User: The target is a type II toxin-antitoxin system RelE/ParE family toxin: MEFYSVLLKPSVEKDFRGLPKAILSRVFSAIENLGEEPFPSKAAKLEGMDRTFRIRIGDYRIIYEVEKTKKVITILYVRHRREVYRRF

The starting antibody Fv, numbered sequentially along each chain, is: VH: QVQLVQSGGGLVKPGGSLRLSCAASGFTFSDYAMSWIRQAPGKGLEWVSDINPSGSTTEYADFVKGRLTISRDNVKNSMYLHMNSLRVEDTAVYYCARNNGRLDVWGQGTLVTVSA VL: EIVMTQSPGTLSLSPGETATLSCRASQMVLKIMVAWYQQRRGQAPRLLIYGASRRATDTPDRFRGSGSGTDFILTISRLEPEDFAVYYCQYSRTTSLTFGQGTKLEIK

This is the structural model for those sequences.
């Protein structure tokens, strides 16, 4: 079975509270899919980062890491596109 | 085989103290978070506390109010629940469980009875 | 805080029938954090379903989980005598866990 465990950094639950409801629904759907499809076609690897990827949801970005050996995905943050790179 | 074996329950008066133990075998204990879950007689399951793999981060349900303390010893492959200032409403079966995002291995349960 | 509400409280059925157990979250939750547990009389709970729909090790395929958002369902086909037990849904947060109040599946 190639299922990945999906973990959230604690701060991500705070990020969820700041999202518009329609965006939150789409973010949840995208995160839920990552367990079965860790590299969806919509994901892009972040430049200069080894295991870090992004998914675009409207003006927002889901930033996550993939650890292939342990089959773990960690959601790092969900932020507006103009704030993404300031938090790394 | 993967197993959690519990000990340390019993009868205690209100205000008293107990230490519950949960011994792990059959897996690399230090790789896993652990949880305590309780169940009062005839009632449902209630989360008590979590501890991360290293033991550096702990979480507690609000009703604990500093009376219960979770700890682990990764050399002895054991987790503990230190219970102080016990109240009658703490009467329950206490379960330890292995936590990797879901509670996939459970101990057999330890009865704690708090009664005058 | 998120509350998980199960229905019905008690479900009376016969072996061979199909049980449908519901779990409703008070707000939208990630289905990857939803699990179902079985507890037989006098025993510890055991994990049945995780990620809302994935069967745990040794869970028979007659147990099927589904749902997303706020509504989650456990379906048990072709009930066996050992399936008459209490079932709990559970949601994991990063800093806490929440159980539903349970559904007792009893023999008619």
């Amino acid at each position: 079975m190639e299922f990945y465990s999906v973990l959230l950094k604690p701060s991500v639950e705070k990020d969820f509270r700041g999202l518009p409801k329609a965006i939150l629904s789409r973010v949840f759907s995208a995160i839920e899919n990552l367990g079965e499809e860790p590299f969806p076609s919509k994901a892009a690897k972040l430049e200069g980062m080894d295991r870090t990827f992004r998914i675009r949801i409207g003006d927002y970005r889901i930033i996550y890491e993939v650890e292939k050996t342990k089959k773990v995905i960690t959601i790092l943050y969900v932020r507006h596109r103009r704030e993404v790179y300031r938090r790394f | 085989q993967v197993q959690l074996v519990q000990s340390g329950g019993g009868l205690v008066k209100p205000g008293g103290s107990l230490r519950l133990s949960c011994a792990a075998s059959g897996f690399t204990f230090s790789d896993y978070a652990m949880s305590w879950i309780r169940q009062a007689p005839g009632k449902g399951l209630e989360w008590v506390s979590d501890i991360n793999p290293s033991g550096s981060t702990t979480e507690y349900a609000d009703f604990v109010k500093g009376r219960l303390t979770i700890s682990r010893d990764n050399v002895k492959n054991s987790m503990y629940l230190h219970m102080n200032s016990l109240r009658v409403e703490d009467t329950a079966v206490y379960y330890c469980a292995r936590n990797n995002g879901r509670l996939d291995v459970w101990g057999q349960g330890t009865l704690v009875t708090v009664s005058a | 805080e998120i509350v998980m509400t199960q229905s019905p409280g008690t479900l009376s059925l016969s072996p061979g029938e199909t049980a449908t157990l519901s779990c409703r979250a008070s707000q939208m939750v990630l289905k990857i954090m939803v699990a179902w547990y079985q507890q037989r009389r006098g025993q510890a709970p055991r994990l049945l379903i995780y990620g809302a729909s994935r069967r745990a090790t040794d869970t028979p395929d007659r147990f099927r989980g589904s749902g997303s958002g706020t509504d989650f369902i456990l379906t048990i086909s072709r009930l066996e005598p050992e399936d008459f037990a209490v079932y709990y849904c559970q949601y994991s947060r990063t800093t806490s866990l929440t159980f539903g109040q349970g559904t007792k599946l009893e023999i008619k």

Reply: All the structures and effects discussed here come from computation, and none from experiment.

User: What happens on changing VL leucine 30 to glutamate?

Reply: This mutant is predicted to bind far worse than the starting design, our baseline. Leu30, in CDR-L1, nestles against the target's Leu8, Phe16, Phe28, Ile31 and Glu32. The glutamate version has no reliable pose, so its contacts are unknown. Burying a negative charge in this mostly hydrophobic patch, beside another acid, is probably costly. The baseline keeps leucine.

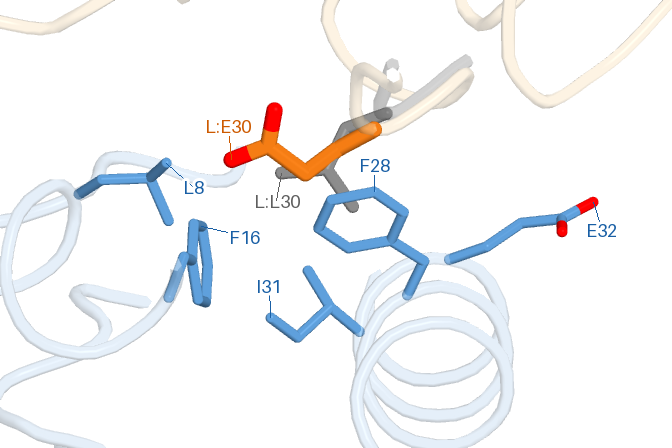
VL leucine 30 to glutamate, with the old side chain in gray, the new one in orange, and target Leu8, Phe16, Phe28, Ile31 and Glu32 in blue. Dashes in these pictures mark polar contacts in a single prediction; a bond that most other predictions lack is treated as absent in the text.

User: How about VL leucine 30 to tryptophan, together with VL threonine 94 to serine?

Reply: The pair is predicted to impair binding severely and is dropped. Again, no dependable pose emerges. Tryptophan may be too bulky for the leucine's site. Thr94, in CDR-L3, lies against target Leu8, Pro10 and Glu13 and hydrogen-bonds to Glu13 through both backbone and side chain. Serine keeps the hydroxyl but lacks a methyl for packing. Either swap, or both, could be responsible.

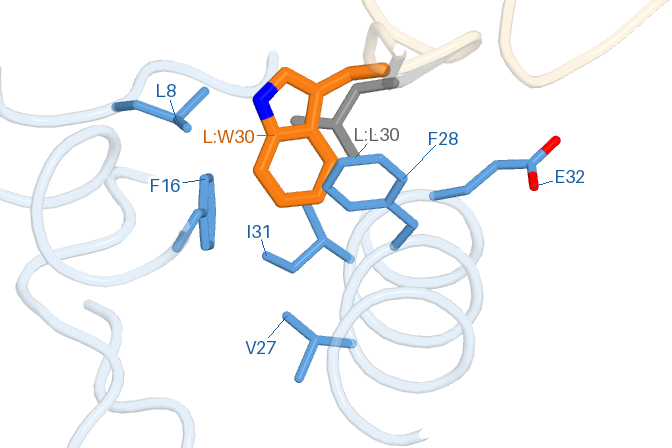
VL leucine 30 to tryptophan, shown with target Leu8, Phe16, Val27, Phe28, Ile31 and Glu32.

User: What does VH glycine 101 to glutamine do?

Reply: It is predicted to improve binding. Gly101, in CDR-H3, has no side chain and no consistent contact with the target. Glutamine reaches a target strand, resting on Leu7 and hydrogen-bonding to the backbone of Val6. That added reach plausibly explains the gain, and Gln101 joins the baseline.

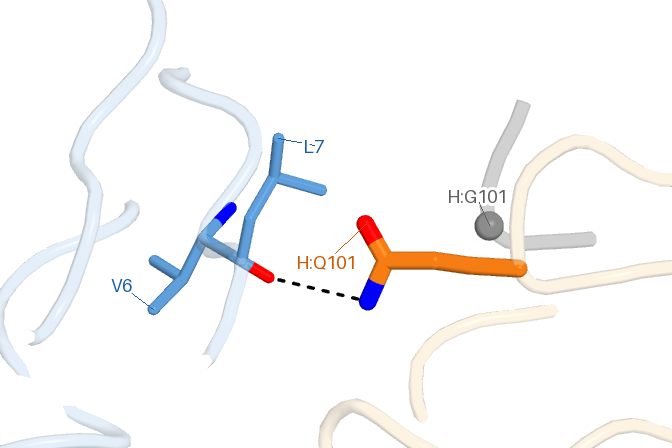
VH glycine 101 to glutamine, with target Val6 and Leu7.

User: And VL valine 29 to isoleucine?

Reply: Predicted binding is essentially unchanged. Val29, in CDR-L1, only grazes target Phe28 and Glu32, and isoleucine does the same. The extra carbon seems to find nothing more to grip, so valine stays.

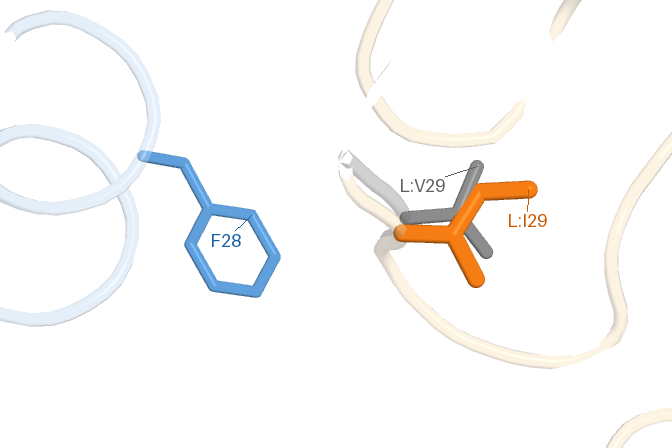
VL valine 29 to isoleucine, with target Phe28.

User: What about VL leucine 30 to phenylalanine?

Reply: The swap is predicted to destabilize the complex greatly, and leucine stays. Its packing around target Leu8, Phe16 and Phe28 gives way to a model with no trustworthy pose. Since phenylalanine is also hydrophobic, the site probably selects for size and shape too, suiting a branched chain over a broad, rigid ring.

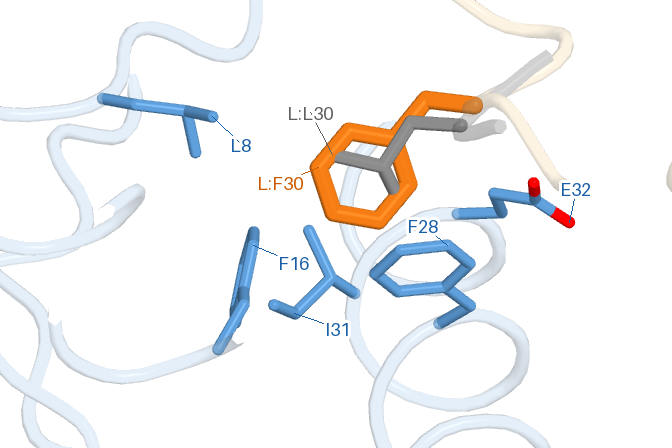
VL leucine 30 to phenylalanine, with target Leu8, Phe16, Phe28, Ile31 and Glu32.

User: Suppose we combine VL isoleucine 32 to leucine with VL serine 92 to arginine.

Reply: That mutant is predicted to bind better, and both swaps enter the baseline. In CDR-L1, Ile32 sits against target Val6 and Glu32. Leucine, branching farther from the backbone, keeps those partners and also reaches target Ile31. Position 92, in CDR-L3, has no lasting target contact as serine or arginine. Fuller hydrophobic packing is a plausible explanation, but neither swap is tested alone, so the credit belongs to the pair.

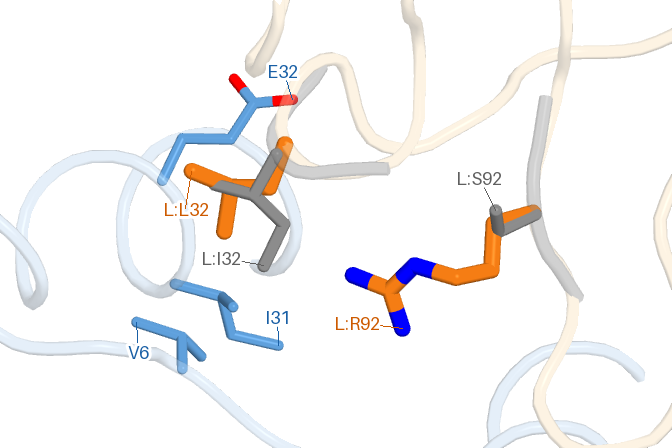
VL isoleucine 32 to leucine and serine 92 to arginine, with target Val6, Ile31 and Glu32.

User: How does VL methionine 33 to phenylalanine fare?

Reply: It is predicted to stabilize the complex and is carried forward. Both side chains lean on target Leu8 from CDR-L1, while elsewhere the salt bridge between VL Arg54 and target Glu36 disappears. The contacts alone don't explain the gain, though a rigid ring may cover Leu8 more snugly than flexible methionine.

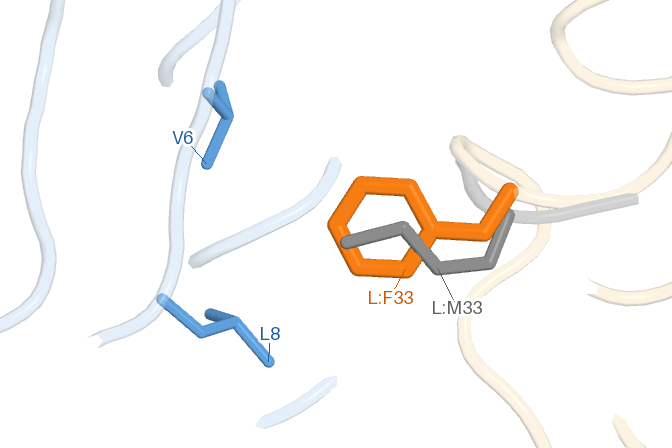
VL methionine 33 to phenylalanine, with target Val6 and Leu8.

User: What comes of VH aspartate 31 to glutamate?

Reply: The swap is predicted to leave binding about where it is. This CDR-H1 position doesn't engage the target with either acid, so the extra length has no evident use. Aspartate remains.

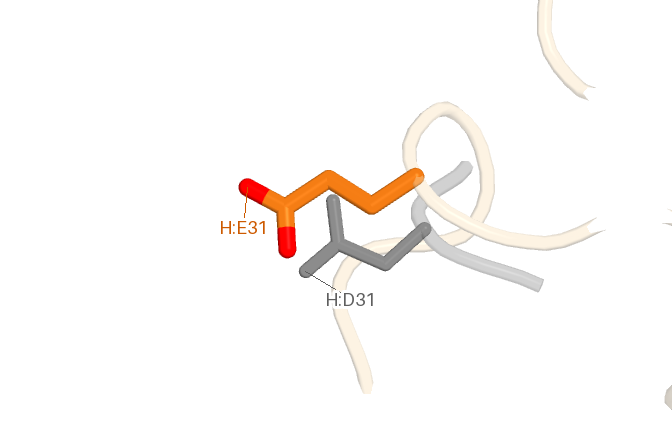
VH aspartate 31 to glutamate, with no target residue near enough to draw.

User: And VL arginine 93 to serine, along with VL threonine 95 to serine?

Reply: Together they are predicted to have little effect on binding, and neither is kept. Arg93, in CDR-L3, forms a salt bridge with target Glu13 in the starting design, but in the current baseline it merely sits near the like-charged target Arg17. Serine removes that possible repulsion, yet only brushes Glu13. Position 95 has no persistent contact before or after.

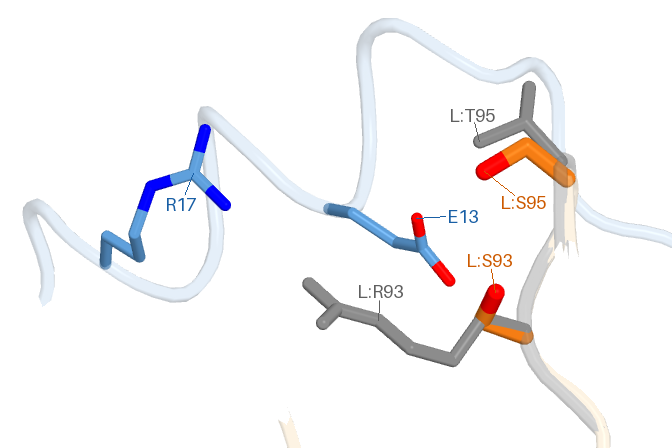
VL arginine 93 to serine and threonine 95 to serine, with target Glu13 and Arg17.

User: What about VL leucine 97 to isoleucine?

Reply: This mutant is predicted to bind about as well as the baseline, which stands. Neither isomer holds a target contact from this CDR-L3 position. A hydrogen bond appears between VH Gln101 and target Ser5, without a clear benefit.

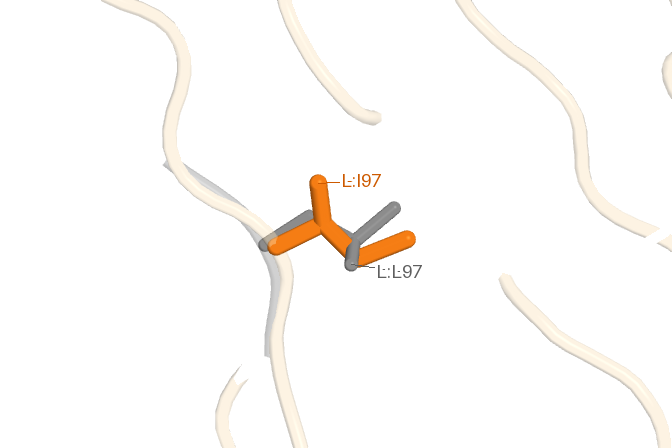
VL leucine 97 to isoleucine, with no target residue within drawing range.

User: What does VL threonine 95 to serine do alone?

Reply: No real change in binding is predicted, so threonine stays. Neither residue makes regular contact with the target, which suggests the methyl is dispensable here. It also makes it unlikely that this swap masks a large effect of serine at VL 93 in the earlier pair.

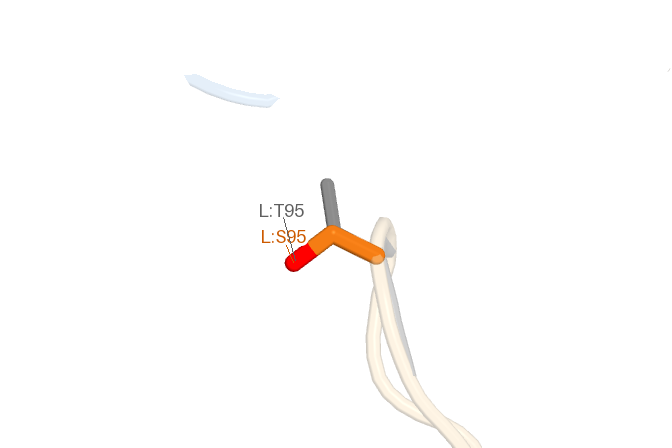
VL threonine 95 to serine, with no target residue close enough to show.

User: And VH threonine 57 to serine?

Reply: The complex is predicted to be about equally stable, and the swap is not adopted. This CDR-H2 position stays out of the interface either way. The bridge from VL Arg54 to target Glu36 returns with no clear gain, so it probably contributes little.

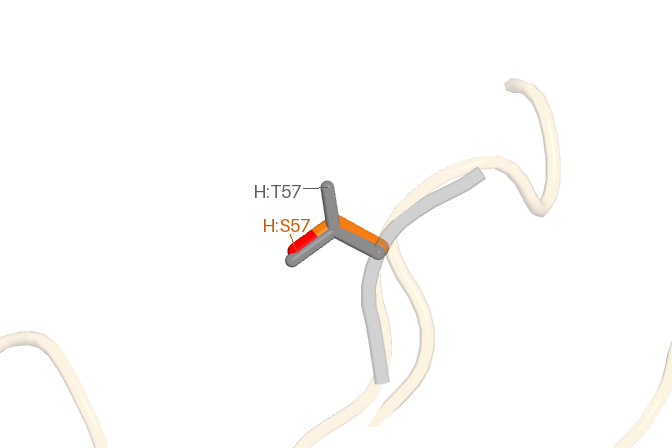
VH threonine 57 to serine, with no target residue near enough to appear.

User: How about VL valine 29 to tyrosine?

Reply: It is predicted to bind much worse, so valine is retained. Where valine skims target Phe28 and Glu32, tyrosine presses against Glu13, Phe16 and Phe28 and hydrogen-bonds to Glu13. Those added contacts don't account for the loss. Since isoleucine is tolerated, the large ring may be crowding surface that VL Leu30 and Thr94 already use.

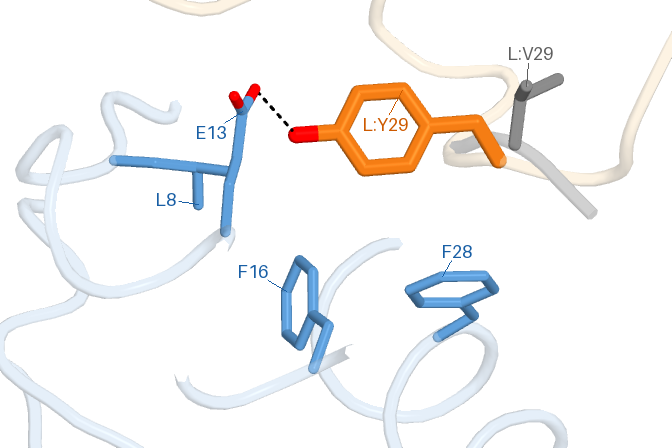
VL valine 29 to tyrosine, with target Leu8, Glu13, Phe16 and Phe28.

User: What happens with VL arginine 93 to lysine?

Reply: The swap is predicted to be neutral for binding. Arginine lies near target Arg17, whereas lysine keeps the positive charge and settles against Glu13. With serine also tolerated, this position seems undemanding, and the baseline keeps arginine.

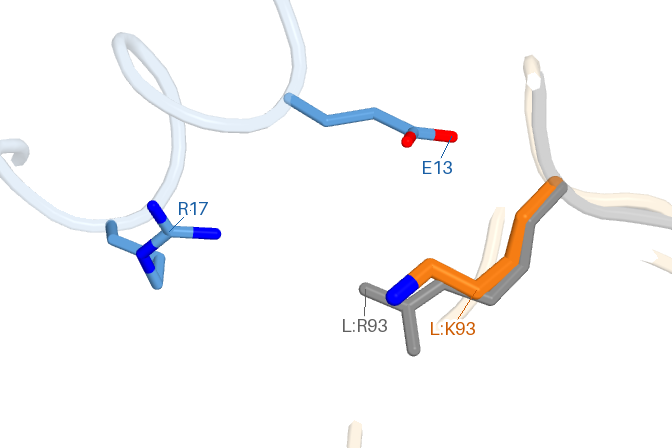
VL arginine 93 to lysine, with target Glu13 and Arg17.

User: And VH glutamine 101 to asparagine?

Reply: Predicted binding stays much the same, and glutamine remains. In the current baseline, Gln101 rests on target Leu7 without its earlier hydrogen bond to Val6. The shorter asparagine only lightly touches Ser5 and Leu7. As both amides do similarly, the advantage over glycine may not depend on any particular contact.

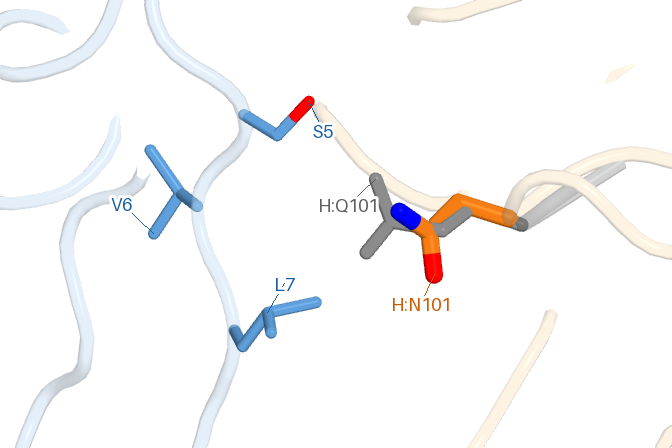
VH glutamine 101 to asparagine, with target Ser5, Val6 and Leu7.

User: Which design comes out best overall?

Reply: The one carrying VH Gln101 with VL Leu32, Phe33 and Arg92. It is predicted to bind far better than the starting design, with a confidently modelled interface.

Its sequence is: VH: QVQLVQSGGGLVKPGGSLRLSCAASGFTFSDYAMSWIRQAPGKGLEWVSDINPSGSTTEYADFVKGRLTISRDNVKNSMYLHMNSLRVEDTAVYYCARNNQRLDVWGQGTLVTVSA VL: EIVMTQSPGTLSLSPGETATLSCRASQMVLKLFVAWYQQRRGQAPRLLIYGASRRATDTPDRFRGSGSGTDFILTISRLEPEDFAVYYCQYRRTTSLTFGQGTKLEIK

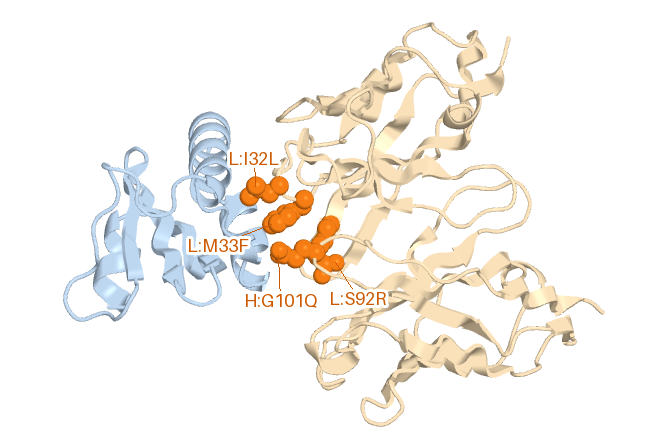
The whole final complex, with the target in pale blue, the binder in pale orange, and side chains that differ from the start as orange spheres.

User: So what does this target want from a binder?

Reply: The predictions favor a well-fitted hydrophobic surface, supplied mainly by CDR-L1. At its center, VL Leu30 meets target Leu8, Phe16, Phe28 and Ile31. Around it, they favor Phe33 against target Leu8, and Leu32 against Val6 and Ile31, though Leu32 is only tested alongside Arg92. VH 101 does well with an amide side chain near target Leu7.

The modelled rim includes VL Met28 on target Ser25 and Phe28, VL Arg54 on Phe3, and hydrogen bonds from the VL Lys31 backbone to Glu32 and from VL Thr94 to Glu13. None of these is changed alone, so their individual worth is uncertain.

The predictions argue against an acid or an aromatic ring at VL 30, and favor a compact aliphatic residue over tyrosine at VL 29. Swaps at VL 93, and conservative ones at positions that don't touch the target, are predicted to offer little.